# A nanobody against ribosomal protein eL22

The nanobody covers a surface of eL22, a protein of the large ribosomal subunit, where two parts of the chain meet. One is a helix end and loop that mix charged residues with isoleucines. The other presents a pair of tyrosines and leads into the C-terminal tail.

Target sequence: MAPRVPRGKKLVQNFNIDISDPAGDKIIDPAAFEKFLHDRIKVQGQTGNLGDVVTITRNGTDSIAVATKGPFSKRYLKYLSKKFLKKNKVREYLRVIAVNKNTYKLKYFNISNQEEEAEE

Starting nanobody: QVQLQESGGGLVQAGGSLRLSCAASGSIGTILTMGWYRQAPGKQRELVAHSSIGGRTEYADSVKGRFTISRDNAKNTVYLQMNSLKPEDTAVYYCNARVLLRSGTTEQYWGQGTQVTVSS

Here is the predicted structure of the unmutated complex.
Amino acid sequence: MAPRVPRGKKLVQNFNIDISDPAGDKIIDPAAFEKFLHDRIKVQGQTGNLGDVVTITRNGTDSIAVATKGPFSKRYLKYLSKKFLKKNKVREYLRVIAVNKNTYKLKYFNISNQEEEAEE
Amino acid sequence: QVQLQESGGGLVQAGGSLRLSCAASGSIGTILTMGWYRQAPGKQRELVAHSSIGGRTEYADSVKGRFTISRDNAKNTVYLQMNSLKPEDTAVYYCNARVLLRSGTTEQYWGQGTQVTVSS
């Protein structure tokens, strides 16, 4: 759920997707992820035209920043991140984990914990 | 532990071709990437090509269009087809693998290297 704008102030949100592990290991391409988000994020029901409302930038191989003006859902970024991982055939090795209120991180599965939680 | 064994190096005339192979053996873990680096005398080791578990490939600009990396996951083997060889391609070529450990961290392994010499 995207936050409402309280007290008459315009909502500005700065989200971050930490990709340092898989990008540093060269199993995903930061430029490809940036383009994927640009092409898939909908603004007023339309993809591919973000205008001033959503700005996507890369911070090297470390992260993708998504700056938004107005309501925007952090969980929408999680959804799109999972779709990107699946398209790139690496979803089974990586999870999209919330690390704070505005940040997701792409983390490798811990195989020891995976054996304990194998079925859900 | 992963061991990498290169083969296919040698002496070839300019314009010729060579095919390098690198087989990984040891514990079966998850090999995230396999690829090739090279080091000429007096120079730093540089990336030539890599192939990720998801099928992504990357090449150094100096070899694009001439070299092709391929990966046989059933044999844990990576190949580098080197066409249109130039004297500048003369170097020791090293196989590299990045492996995802059970802890969720990654580790690199290196082969011993194979000499490629391109005569004019």

Residues are numbered sequentially along each chain, not by an antibody scheme. At the start, CDR2 lies along the target loop from K26 to D29, CDR3 reaches target D25, and all three CDRs share in covering target Y93 and Y108. Every structure and binding outcome here comes from prediction rather than experiment.

## 1. H50S

The H50S variant is predicted to bind better than the starting design. In CDR2, H50 rests against target K26, whereas the smaller serine hardly reaches it, and binder T33 gains a hydrogen bond to the backbone of target D25. Removing the ring may let the target loop settle closer. S50 is carried forward.

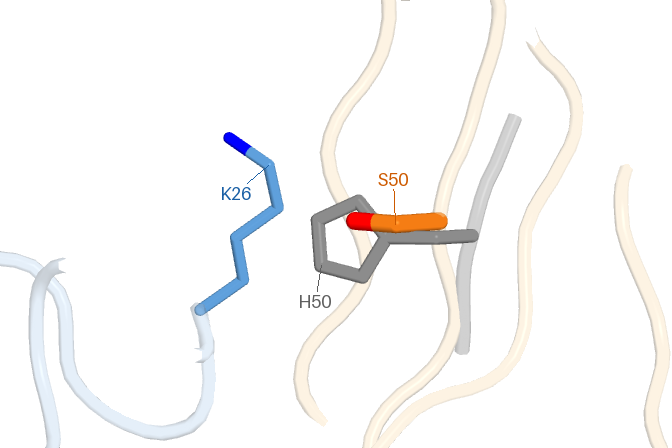
H50S beside target K26, with the old side chain gray, the new one orange and target residues blue. Here and below, any dashes link polar atoms that lie close in one sampled model; only those that persist from model to model count as bonds in the text.

## 2. R98H

With R98H, modelled binding gets better. The CDR3 arginine forms a salt bridge with target D25 and a hydrogen bond to the backbone of target G24. Histidine gives these up but lies against D25 and hydrogen-bonds to it, and binder L32 now touches that aspartate too. A compact, largely neutral partner may suit an acid whose neighbour is the positive target K26. H98 is kept.

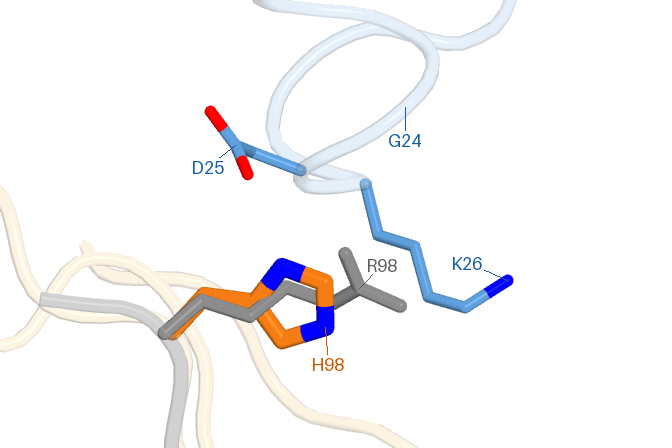
R98H with target G24, D25 and K26.

## 3. S103T

S103T is expected to make the binder neither tighter nor looser than the best design so far. The CDR3 serine only brushes target N110. The threonine variant makes a backbone hydrogen bond to that residue, with no evident benefit, so S103 stays.

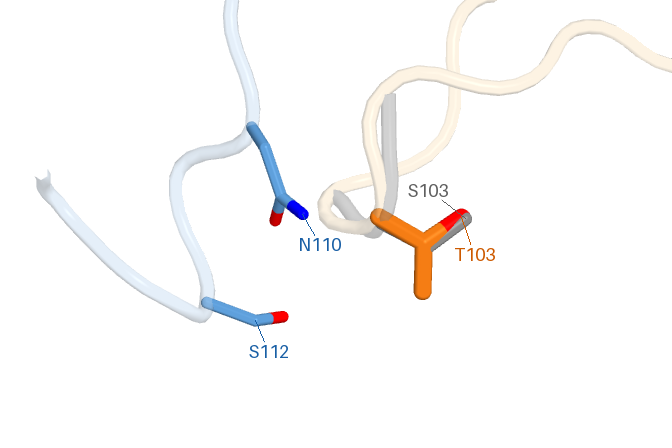
S103T with target N110 and S112.

## 4. R56Y/G104A

Predicted binding is improved in the R56Y/G104A variant. In CDR2, R56 hydrogen-bonds to the backbone of target K26 and lies on target I28 and D29. Tyrosine loses that bond but covers the whole stretch from K26 to D29, plausibly because a broad ring suits the loop's isoleucines.

In CDR3, G104 only skims the target, while alanine sits against target F109. Binder L32 also trades its contact with target D25 for one with Y93. This variant alone cannot divide the credit, and both mutations are carried forward.

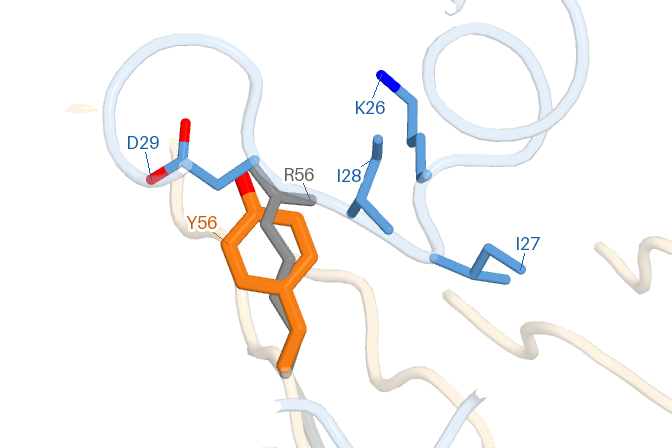
R56Y with target K26, I27, I28 and D29.

## 5. S103T

When S103T is made on this new background, computed binding stays where it was. Neither serine nor threonine now holds a lasting contact with the target, so the extra methyl group has little to work with. It is not adopted.

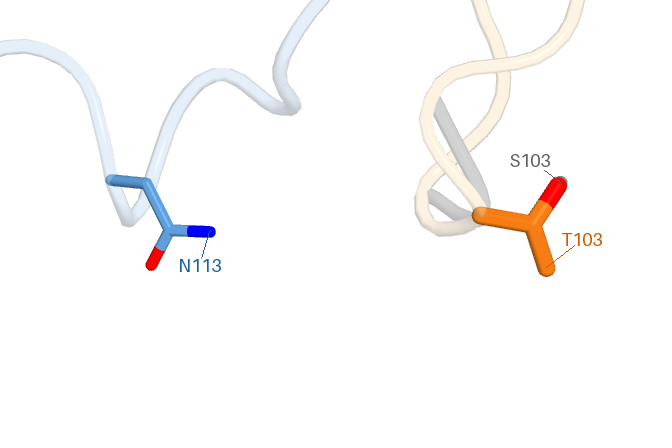
S103T with target N113.

## 6. T57I

T57I leaves predicted affinity about level with the best design so far. Although this CDR2 position is next to binder Y56, neither threonine nor isoleucine engages the target steadily, and the added hydrophobic surface apparently finds no partner. T57 stays.

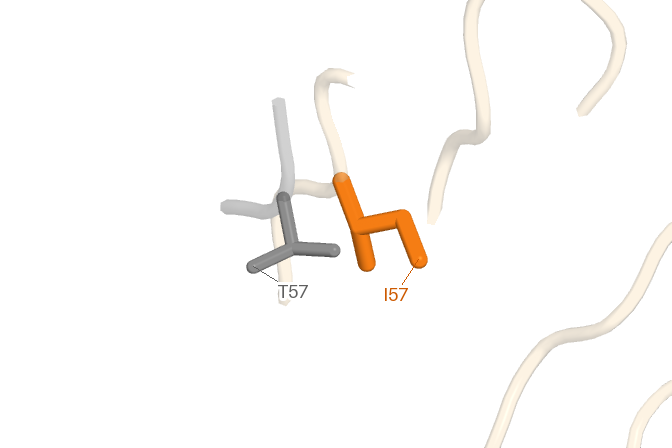
T57I, with no target residue close enough to draw.

## 7. H98N/L100F

Modelled binding is severely impaired in the H98N/L100F variant. Asparagine keeps a hydrogen bond to target D25 but lacks the packing of the histidine ring. Further along CDR3, L100 touches target Y108, while phenylalanine extends to Y93 and N110 as well. Meanwhile binder L32 loses target Y108, and binder T106 no longer rests on target D25.

The larger ring may displace its neighbours, or the aspartate may be less well enclosed. The two effects cannot be separated here, and both mutations are dropped.

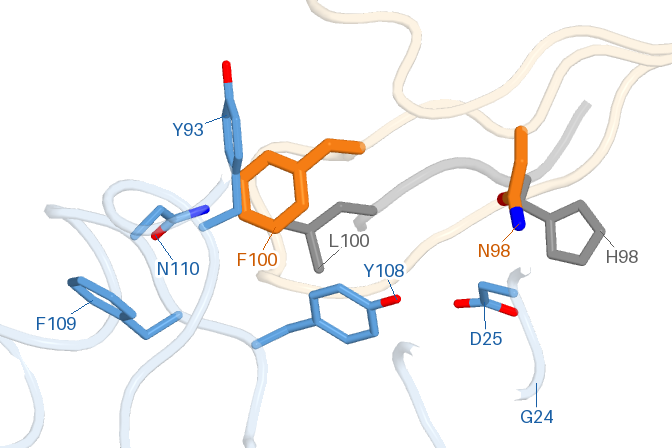
H98N/L100F with target G24, D25, Y93, Y108, F109 and N110.

## 8. S52L

With S52L, predicted binding gets much worse. The CDR2 serine fits against target I27, but leucine makes only glancing contact with K26 and I27. Binder T33 loses its hydrogen bond to the target D25 backbone, and binder Y56 comes away from target K26 and I28. A new contact between binder L100 and target Y93 does not compensate. The likely cause is a side chain too bulky for its space, which props CDR2 off the loop. S52 stays.

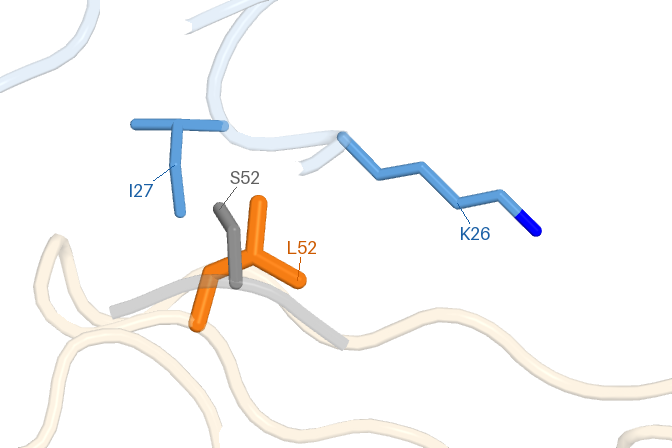
S52L with target K26 and I27.

## 9. T57I/L101Y

T57I/L101Y is expected to give neither a tighter nor a looser binder. Position 57 again has no stable contact. In CDR3, L101 makes a backbone hydrogen bond to target N110, whereas tyrosine has no consistent partner. Binder L32, L100 and A104 gain contacts with target D25, Y93 and Y108 respectively, which may offset that loss. Neither mutation is kept.

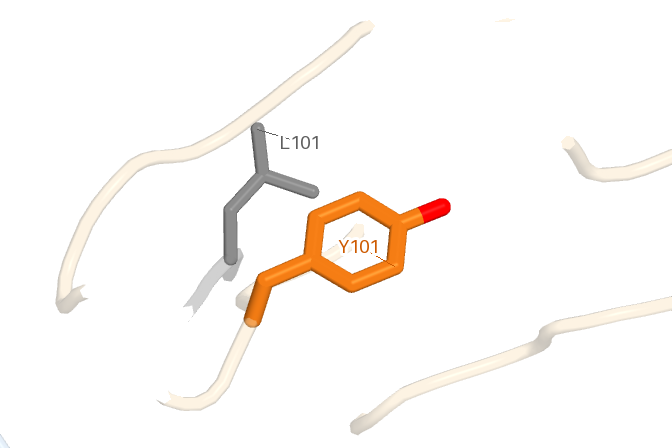
L101Y, with no target residue near enough to show.

## 10. R102N

Computed binding is essentially unchanged in the R102N variant. The CDR3 arginine forms a salt bridge with target E116, while asparagine merely grazes target N110. An ion pair out on the tail may be worth little because water competes for both charges. R102 remains.

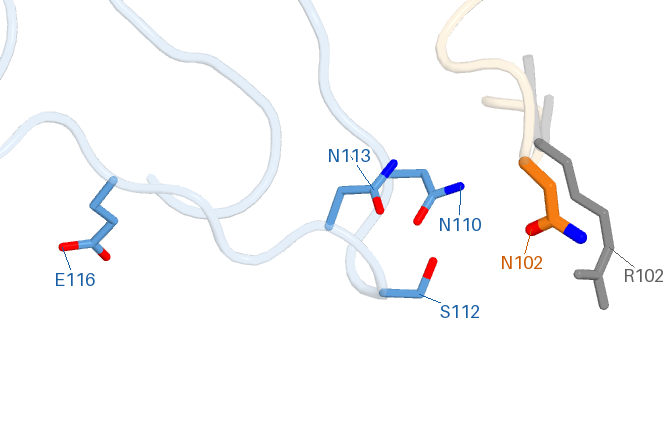
R102N with target N110, S112, N113 and E116.

## 11. Y56R/H98R

With Y56R/H98R, which restores both starting arginines, modelled binding gets worse. R56 recovers its hydrogen bond to the target K26 backbone but lacks the tyrosine's packing against K26 and I27. R98 regains its bonds to target G24 and D25, yet also places positive charge near target K26. Reduced packing and charge repulsion could both contribute, so Y56 and H98 stay.

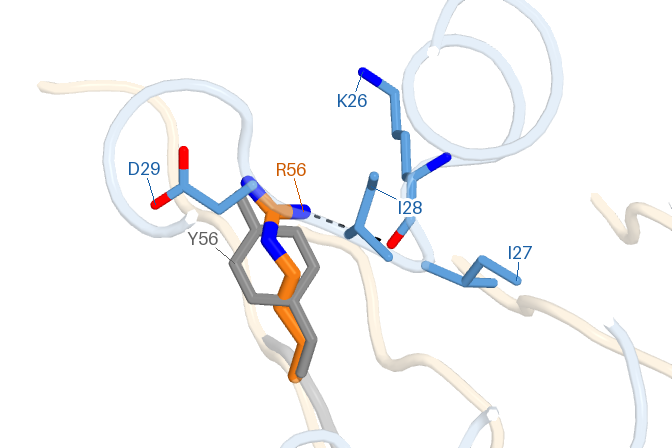
Y56R with target K26, I27, I28 and D29.

## 12. S52K/R102Y

S52K/R102Y is predicted to make a far looser binder than the best design so far. Lysine loses the serine's contact with target I27 and scarcely meets K26. Tyrosine exchanges the salt bridge to target E116 for a faint touch on N110.

As with S52L, binder T33 loses its bond to target D25, and binder Y56 leaves target K26 and I28. That shared pattern points toward bulk at position 52, though R102Y is not tested alone. Both are discarded.

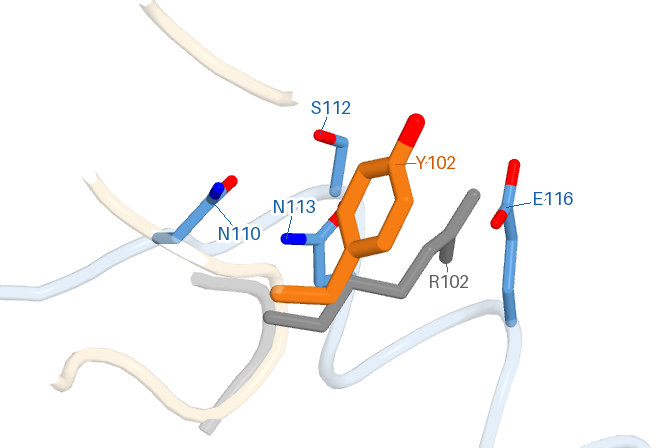
R102Y with target N110, S112, N113 and E116.

## 13. I28S

Predicted binding is about the same for the I28S variant. This is the binder's own I28, in CDR1, and neither it nor the serine makes sustained contact with eL22. Binder L100 picks up target Y93 and binder A104 picks up target Y108, to no clear effect. The mutation is not retained.

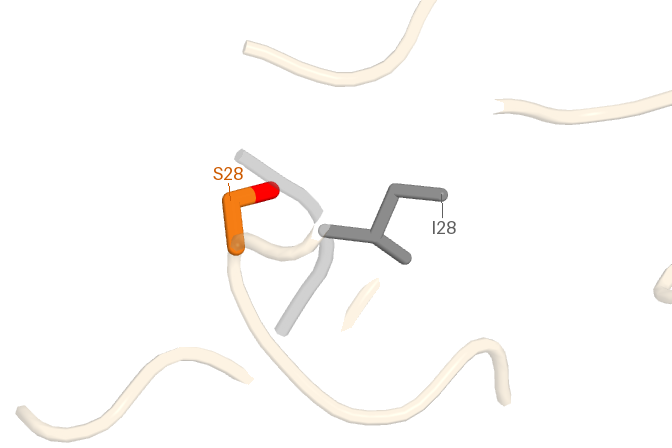
Binder mutation I28S, with no target residue within drawing range.

## 14. L32G

With L32G, computed binding falls sharply. The CDR1 leucine lies against both target Y93 and Y108. With glycine, the nanobody adopts a different pose, in which position 32 only skirts target K26 and I27. This suggests that hydrophobic packing across the two tyrosines helps set the orientation of the whole binder. L32 stays.

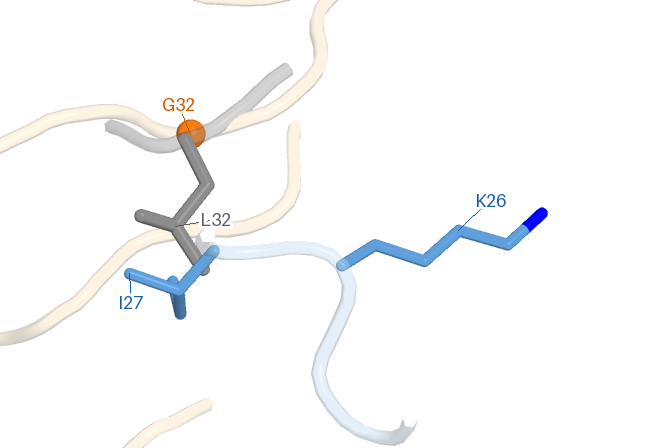
L32G with target K26 and I27, the old binder laid onto the new pose.

## 15. Y56L

Y56L is expected to leave the binder about as tight as before. Leucine loses the tyrosine's contact with target K26 but still covers target I27, I28 and D29. Hydrophobic coverage of the loop therefore seems to matter more than the aromatic ring or its hydroxyl. Y56 is retained.

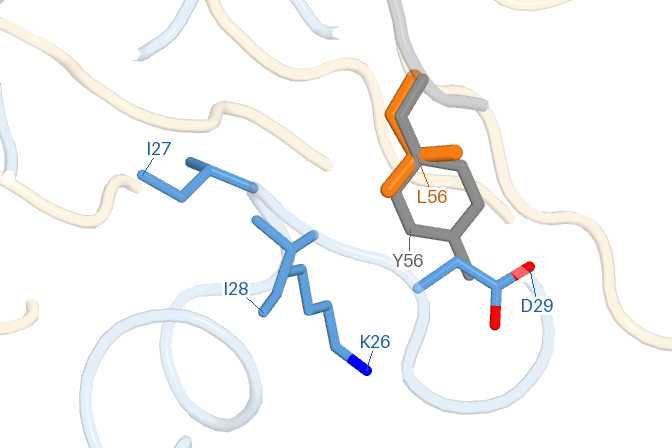
Y56L with target K26, I27, I28 and D29.

## 16. L100G

Modelled binding is largely unchanged in the L100G variant. Glycine gives up the leucine's contact with target Y108 and only just reaches I111 and S112. The pose shifts, and binder A104 leaves target F109. However, binder T30 and L32 now meet target I111, with T30 adding a hydrogen bond between the backbones. These contacts may make up for the missing leucine, so the tie need not mean that it is idle. L100 stays.

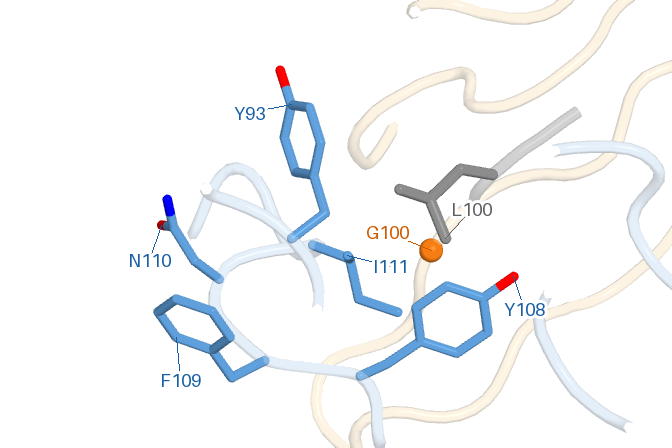
L100G with target Y93, Y108, F109, N110 and I111.

## 17. T57I/A104G

With T57I/A104G, predicted binding holds steady. Position 57 still has no regular partner. Glycine loses the alanine's packing against target F109, while binder R102 and S103 gain backbone hydrogen bonds to target I111 and N110 respectively. Since T57I alone is neutral, the alanine looks dispensable, which suggests that R56Y supplies most of the gain in variant 4. Neither mutation is adopted.

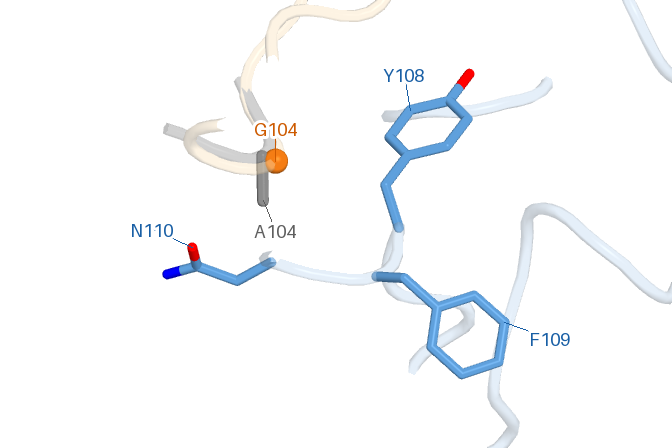
A104G with target Y108, F109 and N110.

## The resulting design

The best design overall is variant 4, which carries H50S/R56Y/R98H/G104A. It is predicted to bind far better than the starting nanobody, and its interface is modelled with confidence.

Final sequence: QVQLQESGGGLVQAGGSLRLSCAASGSIGTILTMGWYRQAPGKQRELVASSSIGGYTEYADSVKGRFTISRDNAKNTVYLQMNSLKPEDTAVYYCNAHVLLRSATTEQYWGQGTQVTVSS

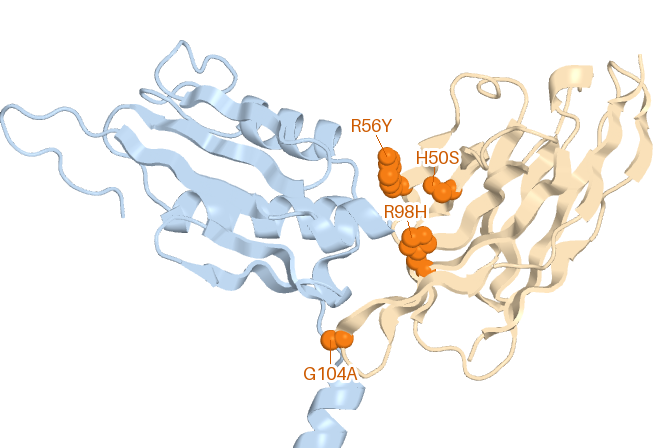
The final complex, with the target pale blue, the binder pale orange and side chains that differ from the start as orange spheres.

## What eL22 wants from a binder

The predictions favor a close fit along target D25 to D29. They prefer serine to histidine at binder position 50, and a hydrophobic side chain, tyrosine or leucine, at 56. Position 52 is best left as a small serine, since both variants with a bulky residue there fare much worse. At 98, histidine is favored over arginine despite the loss of a salt bridge. In the final model, binder T33 and T106 also hydrogen-bond to target D25, and binder E58 pairs with target K26, though none of these three is tested by mutation.

On the other half of the site, the predictions favor keeping binder L32 across target Y93 and Y108. Binder positions 28, 57 and 101 to 104 each tolerate at least one substitution without gain, and position 100 accepts glycine with a shift in pose. The changes they argue against are bulk at 52, removal of the side chain at 32, the return of arginines at 56 and 98, and the H98N/L100F combination.